The target is the HTH-type transcriptional regulator SarZ from Bacteroidales: MEQKNTQRVDNLIWRVAKQLNKRKRAVLEEFDLTCSQYDLLAAIWQSTREKKGVIQVDLAERTQIDPMTTSTILRNLQKRNLIIRERGLVNTRTVEIELTYSGSRLYQIAKKQIDQMREETYQSVDQQQIISQLLILSNKLNKSNH

The starting design is a 64-residue minibinder: MKYTEKQIEAVRAVVKEYKHLNMVPEGQIKVAEGEYEELSKNNPEVKDMSKEDFVELFLELMKE

Backbone model:
Amino acid sequence: MEQKNTQRVDNLIWRVAKQLNKRKRAVLEEFDLTCSQYDLLAAIWQSTREKKGVIQVDLAERTQIDPMTTSTILRNLQKRNLIIRERGLVNTRTVEIELTYSGSRLYQIAKKQIDQMREETYQSVDQQQIISQLLILSNKLNKSNH
Amino acid sequence: MKYTEKQIEAVRAVVKEYKHLNMVPEGQIKVAEGEYEELSKNNPEVKDMSKEDFVELFLELMKE
Repeated sequence: MEQKNTQRVDNLIWRVAKQLNKRKRAVLEEFDLTCSQYDLLAAIWQSTREKKGVIQVDLAERTQIDPMTTSTILRNLQKRNLIIRERGLVNTRTVEIELTYSGSRLYQIAKKQIDQMREETYQSVDQQQIISQLLILSNKLNKSNH
Repeated sequence: MKYTEKQIEAVRAVVKEYKHLNMVPEGQIKVAEGEYEELSKNNPEVKDMSKEDFVELFLELMKE
């Protein structure tokens, strides 16, 4: 019995996501980074270019990693001297987060490898068509949650 | 002998930022190459080193 198109789309999205994550993990393992660690380093890099006073809430939102897991990973990154966590100068009740030199450099070097992996992954794929349909689906799912 | 004291000091300063990380050799090489690309533009001690010599010295100092 053939699958319905809705079941086939759902199964393919799940399978492709797993395959993409596996490729990302393989690249990052050379640098002793998990995917979530890399994602948080990327979030810190991007967020600190956009504003001052980046805090854990900003990073959890950008990465879609739950707050408890975000806190645990940030603590690990600090222990590895990849980030600094310091009380804010303006709002002393907050803890502000920045990359160290090694955190920034490691992220940039790892990002170069991730970007190369992505370029290879999407070669000969119609990226515009994928983006268009995924945006439609994403918007529909967000509206349904209200 | 192979490297001046200033070259060794310059590379050691870079290695110090990574020495506590548990990267496999492939990752260490990529970090060394990435640092060379940046430092060869701006650091007079690194500018005179080839990429291969920089990476070799970097990997050696990681073992210390």

The site on SarZ combines nonpolar F31, L82, L106 and I109 with acidic E30 and D32, a stretch from K79 to N81, and a helical face bearing Y101, S102, R105, K112 and Q113. The binder meets it with helix 1, helix 2 and the loop between them. All structures and binding effects here come from computation, not from measurement. Each trial makes replacements in the working design, the best binder so far.

Problem: Would G27->K in helix 2 make the binder better?

Solution: Probably not; it looks worse. Binder G27 only grazes target E30 and F31. With lysine, the binder adopts a different pose, in which K27 forms a salt bridge with target E86 and a hydrogen bond to the backbone of R85. The shift suggests that the original pose lacks room for a long side chain.

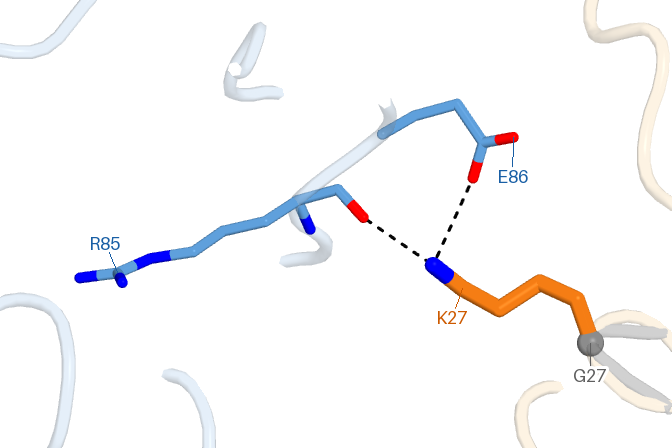
G27->K near target R85 and E86, with the old binder laid onto the new pose, the old side chain gray, the new one orange and target residues blue. Throughout, dashed lines are the polar contacts of just the one model drawn; the text goes by what most predictions agree on, which may be fewer bonds.

Problem: Is E26->P + E35->V, both in helix 2, an upgrade over the working design?

Solution: No, it is predicted to be a large downgrade. Binder E26 rests against target E30, while E35 bonds to target Y101 and R105. The variant has no reliable pose. Proline can disturb a helix and valine cannot make those bonds, so either replacement could be responsible.

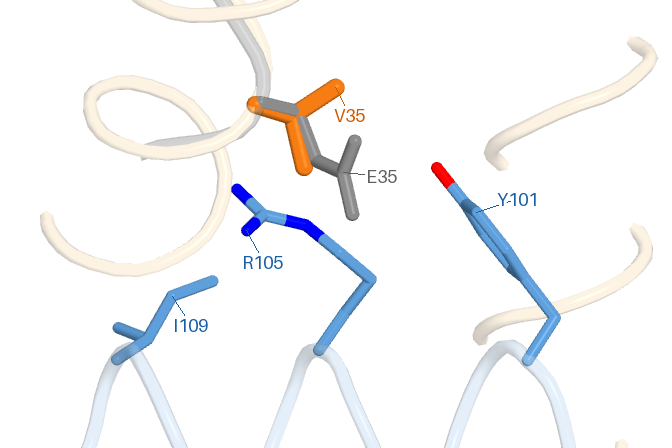
E35->V laid onto the earlier pose, with target Y101, R105 and I109.

Problem: What verdict would you give E17->G + H20->K, in helix 1 and the loop?

Solution: Favourable; predicted binding goes up, and this becomes the working design. Binder position 17 trades packing against target Y101 for a light touch on S102. K20 keeps the histidine's packing against target R80 and N81 but loses its hydrogen bond to the R80 backbone. Binder Y18, L21 and N22 gain contacts with target L106, R80 and D32 respectively, which may outweigh the loss of the bond from binder E35 to target Y101. Neither replacement can be credited alone.

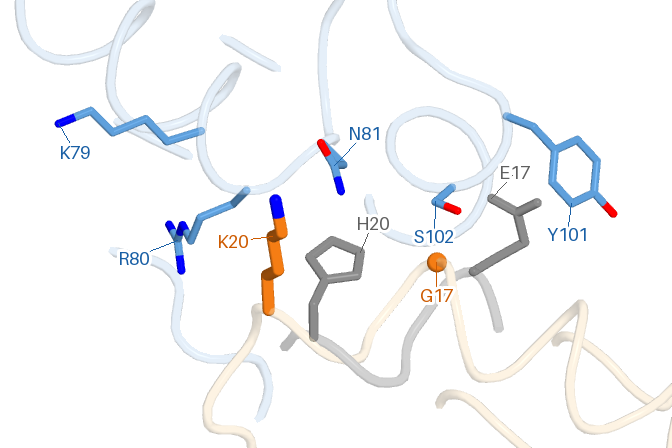
E17->G + H20->K with target K79, R80, N81, Y101 and S102.

Problem: Does binding get worse or better with G27->K in this new working design?

Solution: Much worse, most likely. Glycine still lies close to target E30 and F31, and this time lysine yields no dependable pose. Crowding is again a plausible cause.

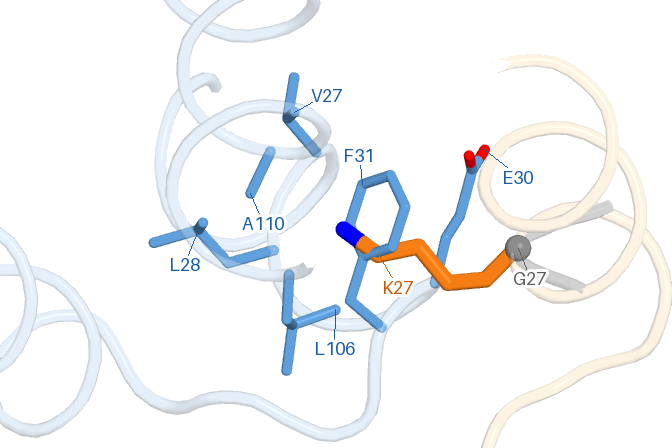
G27->K laid onto the earlier pose, with target V27, L28, E30, F31, L106 and A110.

Problem: Would E35->D + E38->D in helix 2 make the binder better?

Solution: Probably not; it looks about unchanged, and the working design stays. Both acids become shorter. D35 keeps the salt bridge to target R105, while D38 still lies against R105 and adds a hydrogen bond to target Y101. That gain may be offset as binder Y18 and L21 lose packing and E37 loses its salt bridge to target K112.

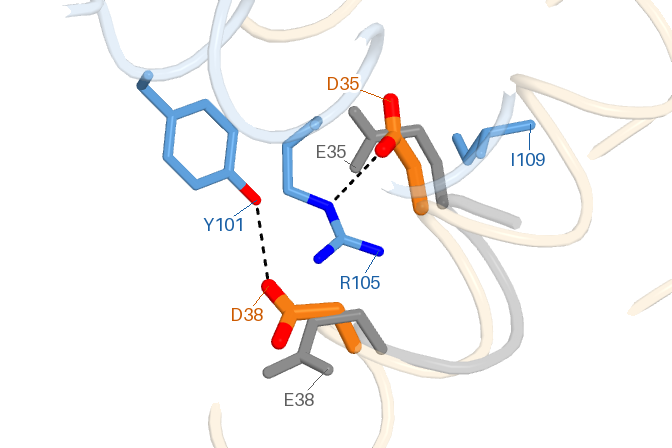
E35->D + E38->D with target Y101, R105 and I109.

Problem: Is G17->A + V24->N, in helix 1 and the loop, an upgrade for binding?

Solution: No, it is a predicted downgrade. Alanine, like glycine, only brushes target S102. Asparagine keeps the valine's packing against target E30 and adds a hydrogen bond between their backbones. These contacts do not explain the decline or show which replacement causes it.

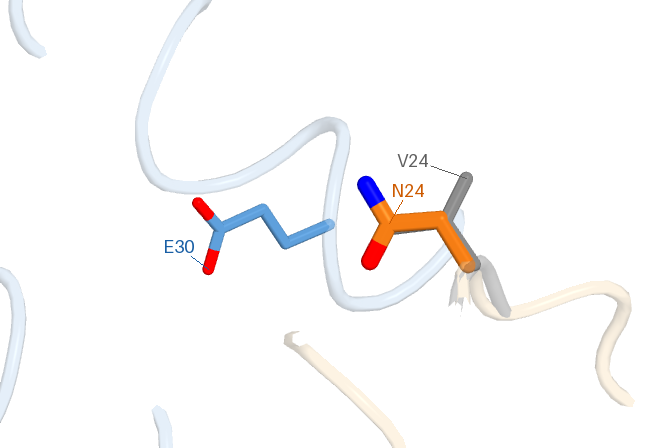
V24->N with target E30.

Problem: What verdict would you give G27->V in helix 2?

Solution: Unfavourable; predicted binding falls sharply, and no convincing pose emerges. A branched nonpolar side chain and a long charged one have now both failed beside target E30 and F31. This suggests that glycine's small size is what matters.

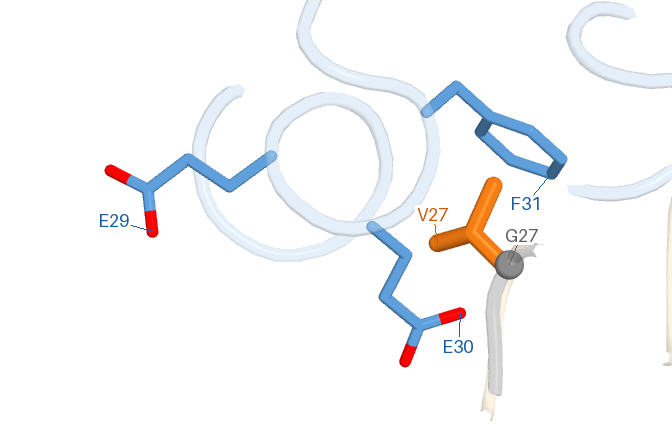
G27->V laid onto the earlier pose, with target E29, E30 and F31.

Problem: Can you tell whether binding gets worse or better with E38->Y in helix 2?

Solution: Better, most likely, and Y38 is carried forward. Glutamate lies against target R105 alone, whereas tyrosine reaches both R105 and Y101. Binder E35 also packs against target Y101 and regains its hydrogen bond there, although binder Y18 loses contact with target L106. A broad aromatic ring plausibly suits a patch formed by another ring and an arginine.

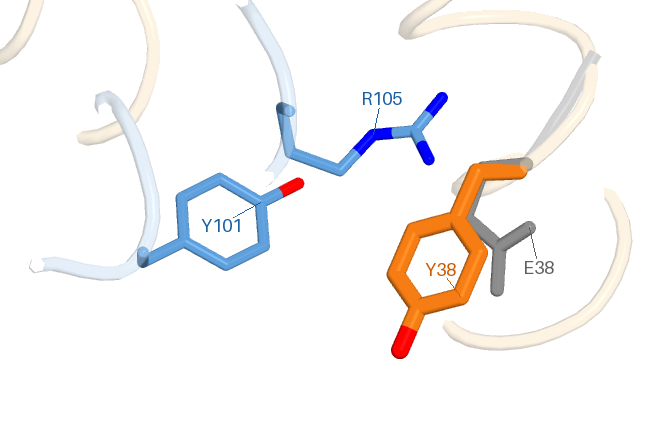
E38->Y with target Y101 and R105.

Problem: Would G34->D in helix 2 make the binder better?

Solution: Probably not; it looks worse. The glycine backbone hydrogen-bonds to target R105. Aspartate instead forms a salt bridge with R105 and touches target I109, but binder E35 and E37 lose their salt bridges to target R105 and K112. The new acid seems to compete for an arginine that already has a partner.

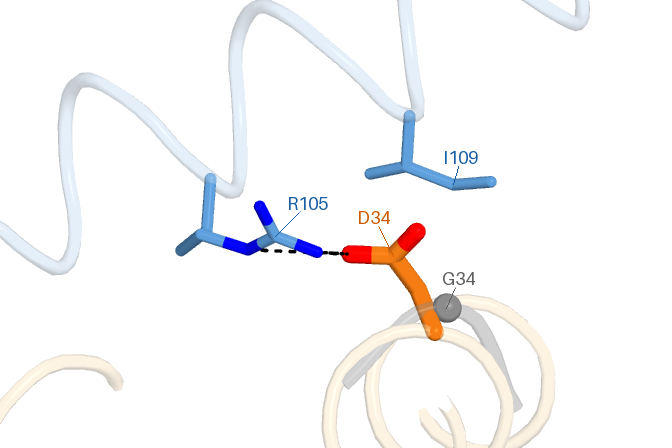
G34->D with target R105 and I109.

Problem: Is L39->F in helix 2 an upgrade over the working design?

Solution: No, it is expected to be a downgrade. Leucine scarcely reaches target Y101. Phenylalanine packs against it, and the binder G17 backbone gains a bond to target S102, but binder E35 loses its own packing on Y101. The larger ring may disturb a useful neighbour.

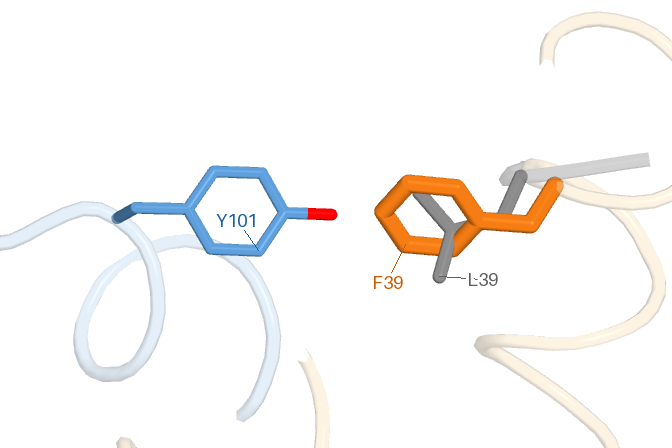
L39->F with target Y101.

Problem: What verdict would you give L39->A at the same position?

Solution: Unfavourable; computed binding goes down. Alanine has no lasting contact with the target, and binder E35, Y38 and E37 each lose an interaction, with target Y101, R105 and K112 respectively. Since both a larger and a smaller side chain do worse, leucine may help position its neighbours.

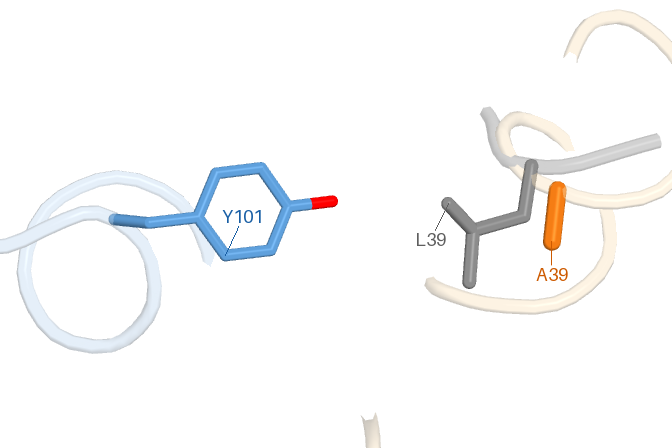
L39->A with target Y101.

Problem: Does binding get worse or better with V24->T in the loop?

Solution: Better, most likely, and T24 joins the working design. In this comparison, valine and threonine both rest against target E30 and share a backbone hydrogen bond with it, so the contacts do not explain the gain. Threonine keeps valine's branched shape while introducing a hydroxyl, which may suit these polar surroundings.

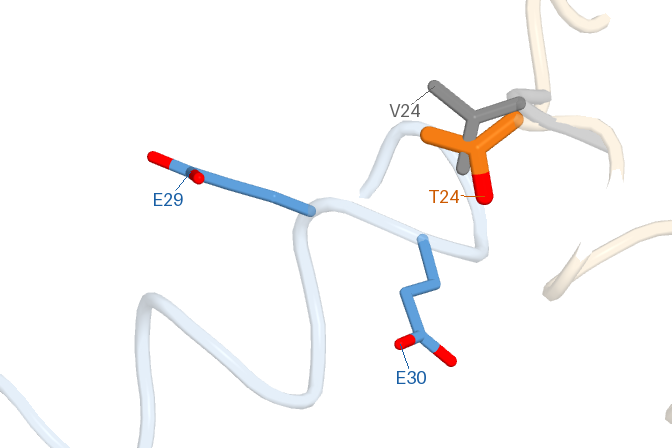
V24->T with target E29 and E30.

Problem: Would E35->L in helix 2 make the binder better?

Solution: Probably not; it looks worse. Leucine still lies against target R105 but gives up the salt bridge to it and the contacts with target Y101. Binder G34 also loses its backbone bond to R105. New hydrogen bonds from binder Y18 and K20 to the target backbone apparently do not compensate, which points to the value of an acid at position 35.

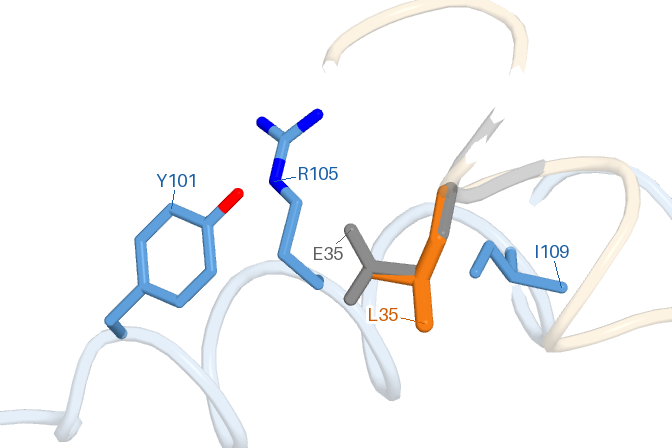
E35->L with target Y101, R105 and I109.

Problem: Is E26->I in helix 2 an upgrade for binding?

Solution: No, it is predicted to be a sideways move, and E26 stays. Isoleucine packs against target E30, which the glutamate hardly reaches, and binder T24 gains hydrogen bonds to that residue. However, binder K30 loses its salt bridge to target E30, so the changes may cancel.

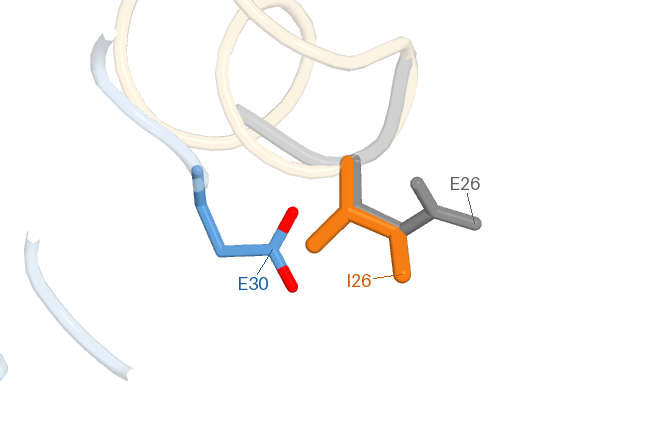
E26->I with target E30.

Problem: What verdict would you give G17->D in helix 1?

Solution: Unfavourable; modelled binding drops steeply. Glycine only skims target R80 and S102, whereas aspartate packs against and hydrogen-bonds to target N81 and S102. Meanwhile binder Y18, L21 and E35 lose packing against target S102, L82 and Y101 respectively. The added polar bonds appear to come at the expense of the wider fit.

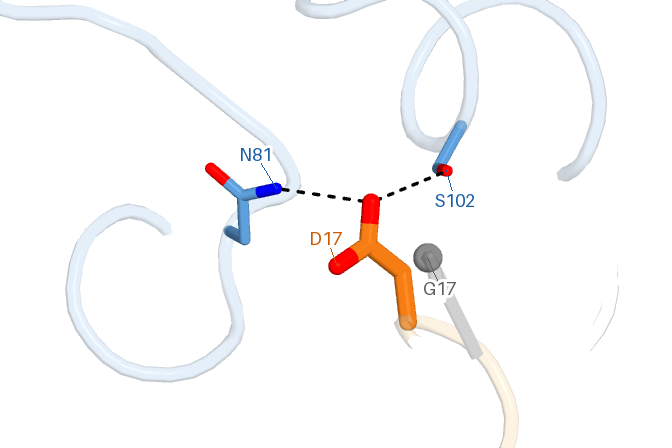
G17->D with target N81 and S102.

Problem: Can you tell whether binding gets worse or better with G34->I in helix 2?

Solution: Much worse, most likely. Isoleucine meets target I109, but the backbone bond to target R105 disappears. Although binder L21 gains target L106, binder Y18 and K30 lose packing against target S102 and Q113, and E35 loses its hydrogen bond to target Y101. As with aspartate, a side chain here may keep the helix from seating closely.

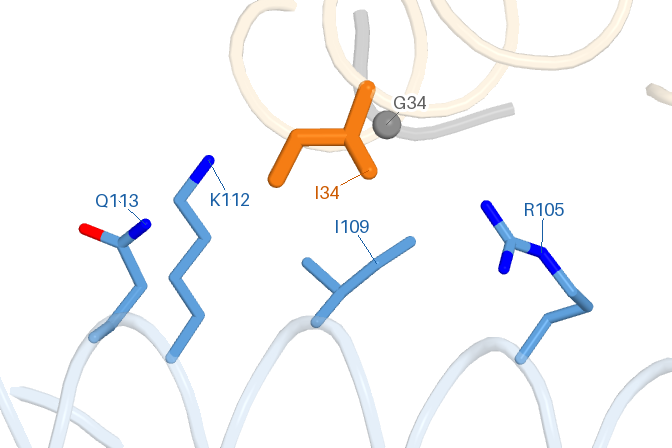
G34->I with target R105, I109, K112 and Q113.

Problem: Would Y18->S in helix 1 make the binder better?

Solution: Probably not; it looks far worse. Tyrosine rests against target S102, and the serine variant cannot be placed on the target with confidence. Serine keeps a hydroxyl but lacks the ring, so tyrosine's bulk or reach probably supports the interface, the binder's own fold, or both.

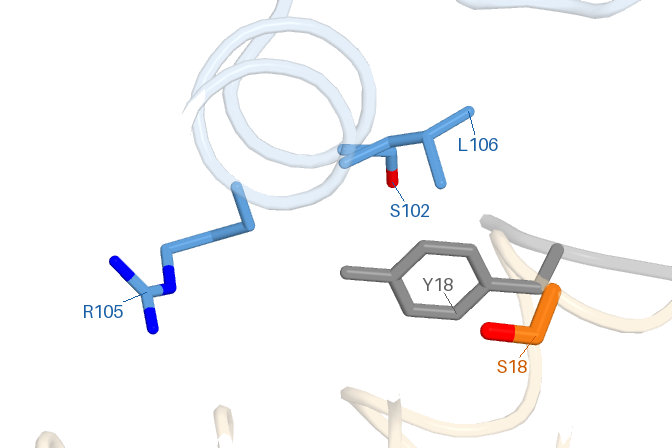
Y18->S laid onto the earlier pose, with target S102, R105 and L106.

Problem: Is E35->H + E37->D in helix 2 an upgrade over the working design?

Solution: No, it is predicted to be a large downgrade. Histidine preserves packing against target Y101 and R105 but makes neither the hydrogen bond nor the salt bridge. The shorter D37 loses the salt bridge to target K112 and finds no stable substitute. Losing these charge pairs likely matters, though each replacement's share is unknown.

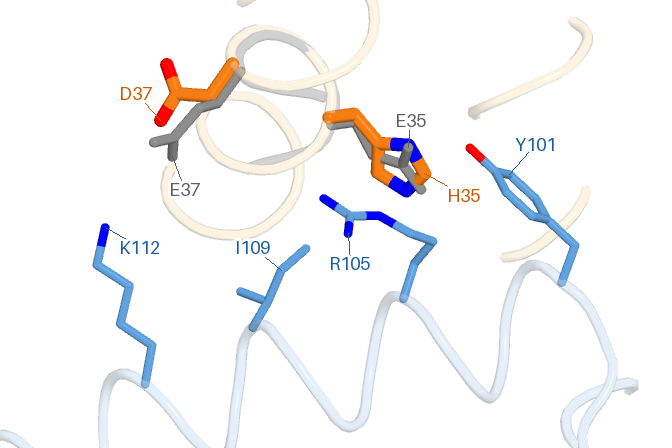
E35->H + E37->D with target Y101, R105, I109 and K112.

Problem: What verdict would you give E26->Y in helix 2?

Solution: Neutral; predicted binding is about flat, so E26 stays. Like isoleucine, tyrosine turns a faint touch on target E30 into packing. Binder T24 again gains hydrogen bonds to that residue while binder K30 loses its salt bridge, apparently another even trade.

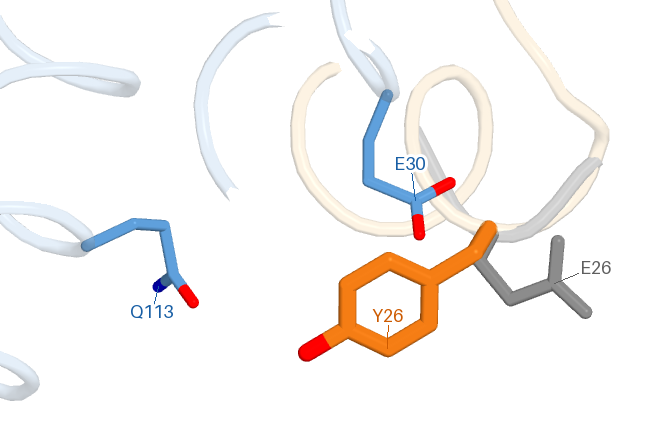
E26->Y with target E30 and Q113.

The best design overall carries E17->G + H20->K + V24->T + E38->Y. It is predicted to bind far better than the start, and its interface is modelled with confidence.

Its sequence is: MKYTEKQIEAVRAVVKGYKKLNMTPEGQIKVAEGEYEYLSKNNPEVKDMSKEDFVELFLELMKE

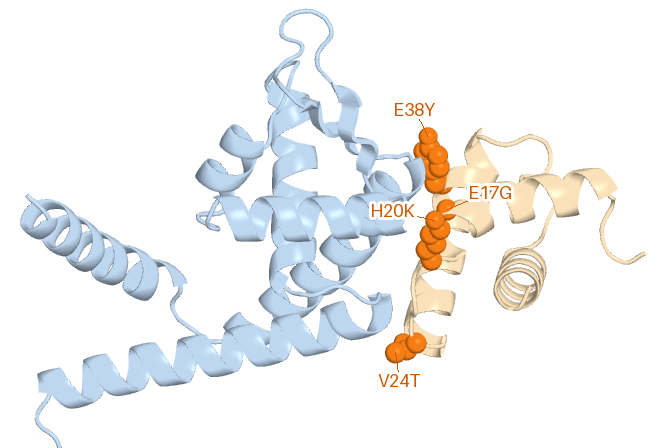
The whole final complex, with the target pale blue, the binder pale orange and side chains that differ from the start as orange spheres.

Against this target, the predictions favour a binder whose helix 2 presents acids at 35 and 37 to target R105 and K112, and a tyrosine at 38 to target Y101 and R105. Binder M23 and V31 supply nonpolar packing against target F31, with V31 also reaching I109, while binder K30 pairs with target E30. In the loop, K20 and L21 cover target R80 to L82, and the backbones of N22 and T24 bond to target D32 and E30. Threonine is preferred to valine at 24. The roles of binder positions 21 to 23, 30 and 31 rest on modelled contacts alone, since no trial replaces them.

The predictions also favour keeping glycine at binder positions 17, 27 and 34, the ring of Y18, and leucine at 39. Position 26 tolerates isoleucine or tyrosine without clear benefit. The changes to avoid are added bulk at 27 or 34, aspartate at 17, a small side chain at 18, resizing 39 and removing the acid at 35. At this site, a new contact tends not to improve predicted binding when it displaces existing ones.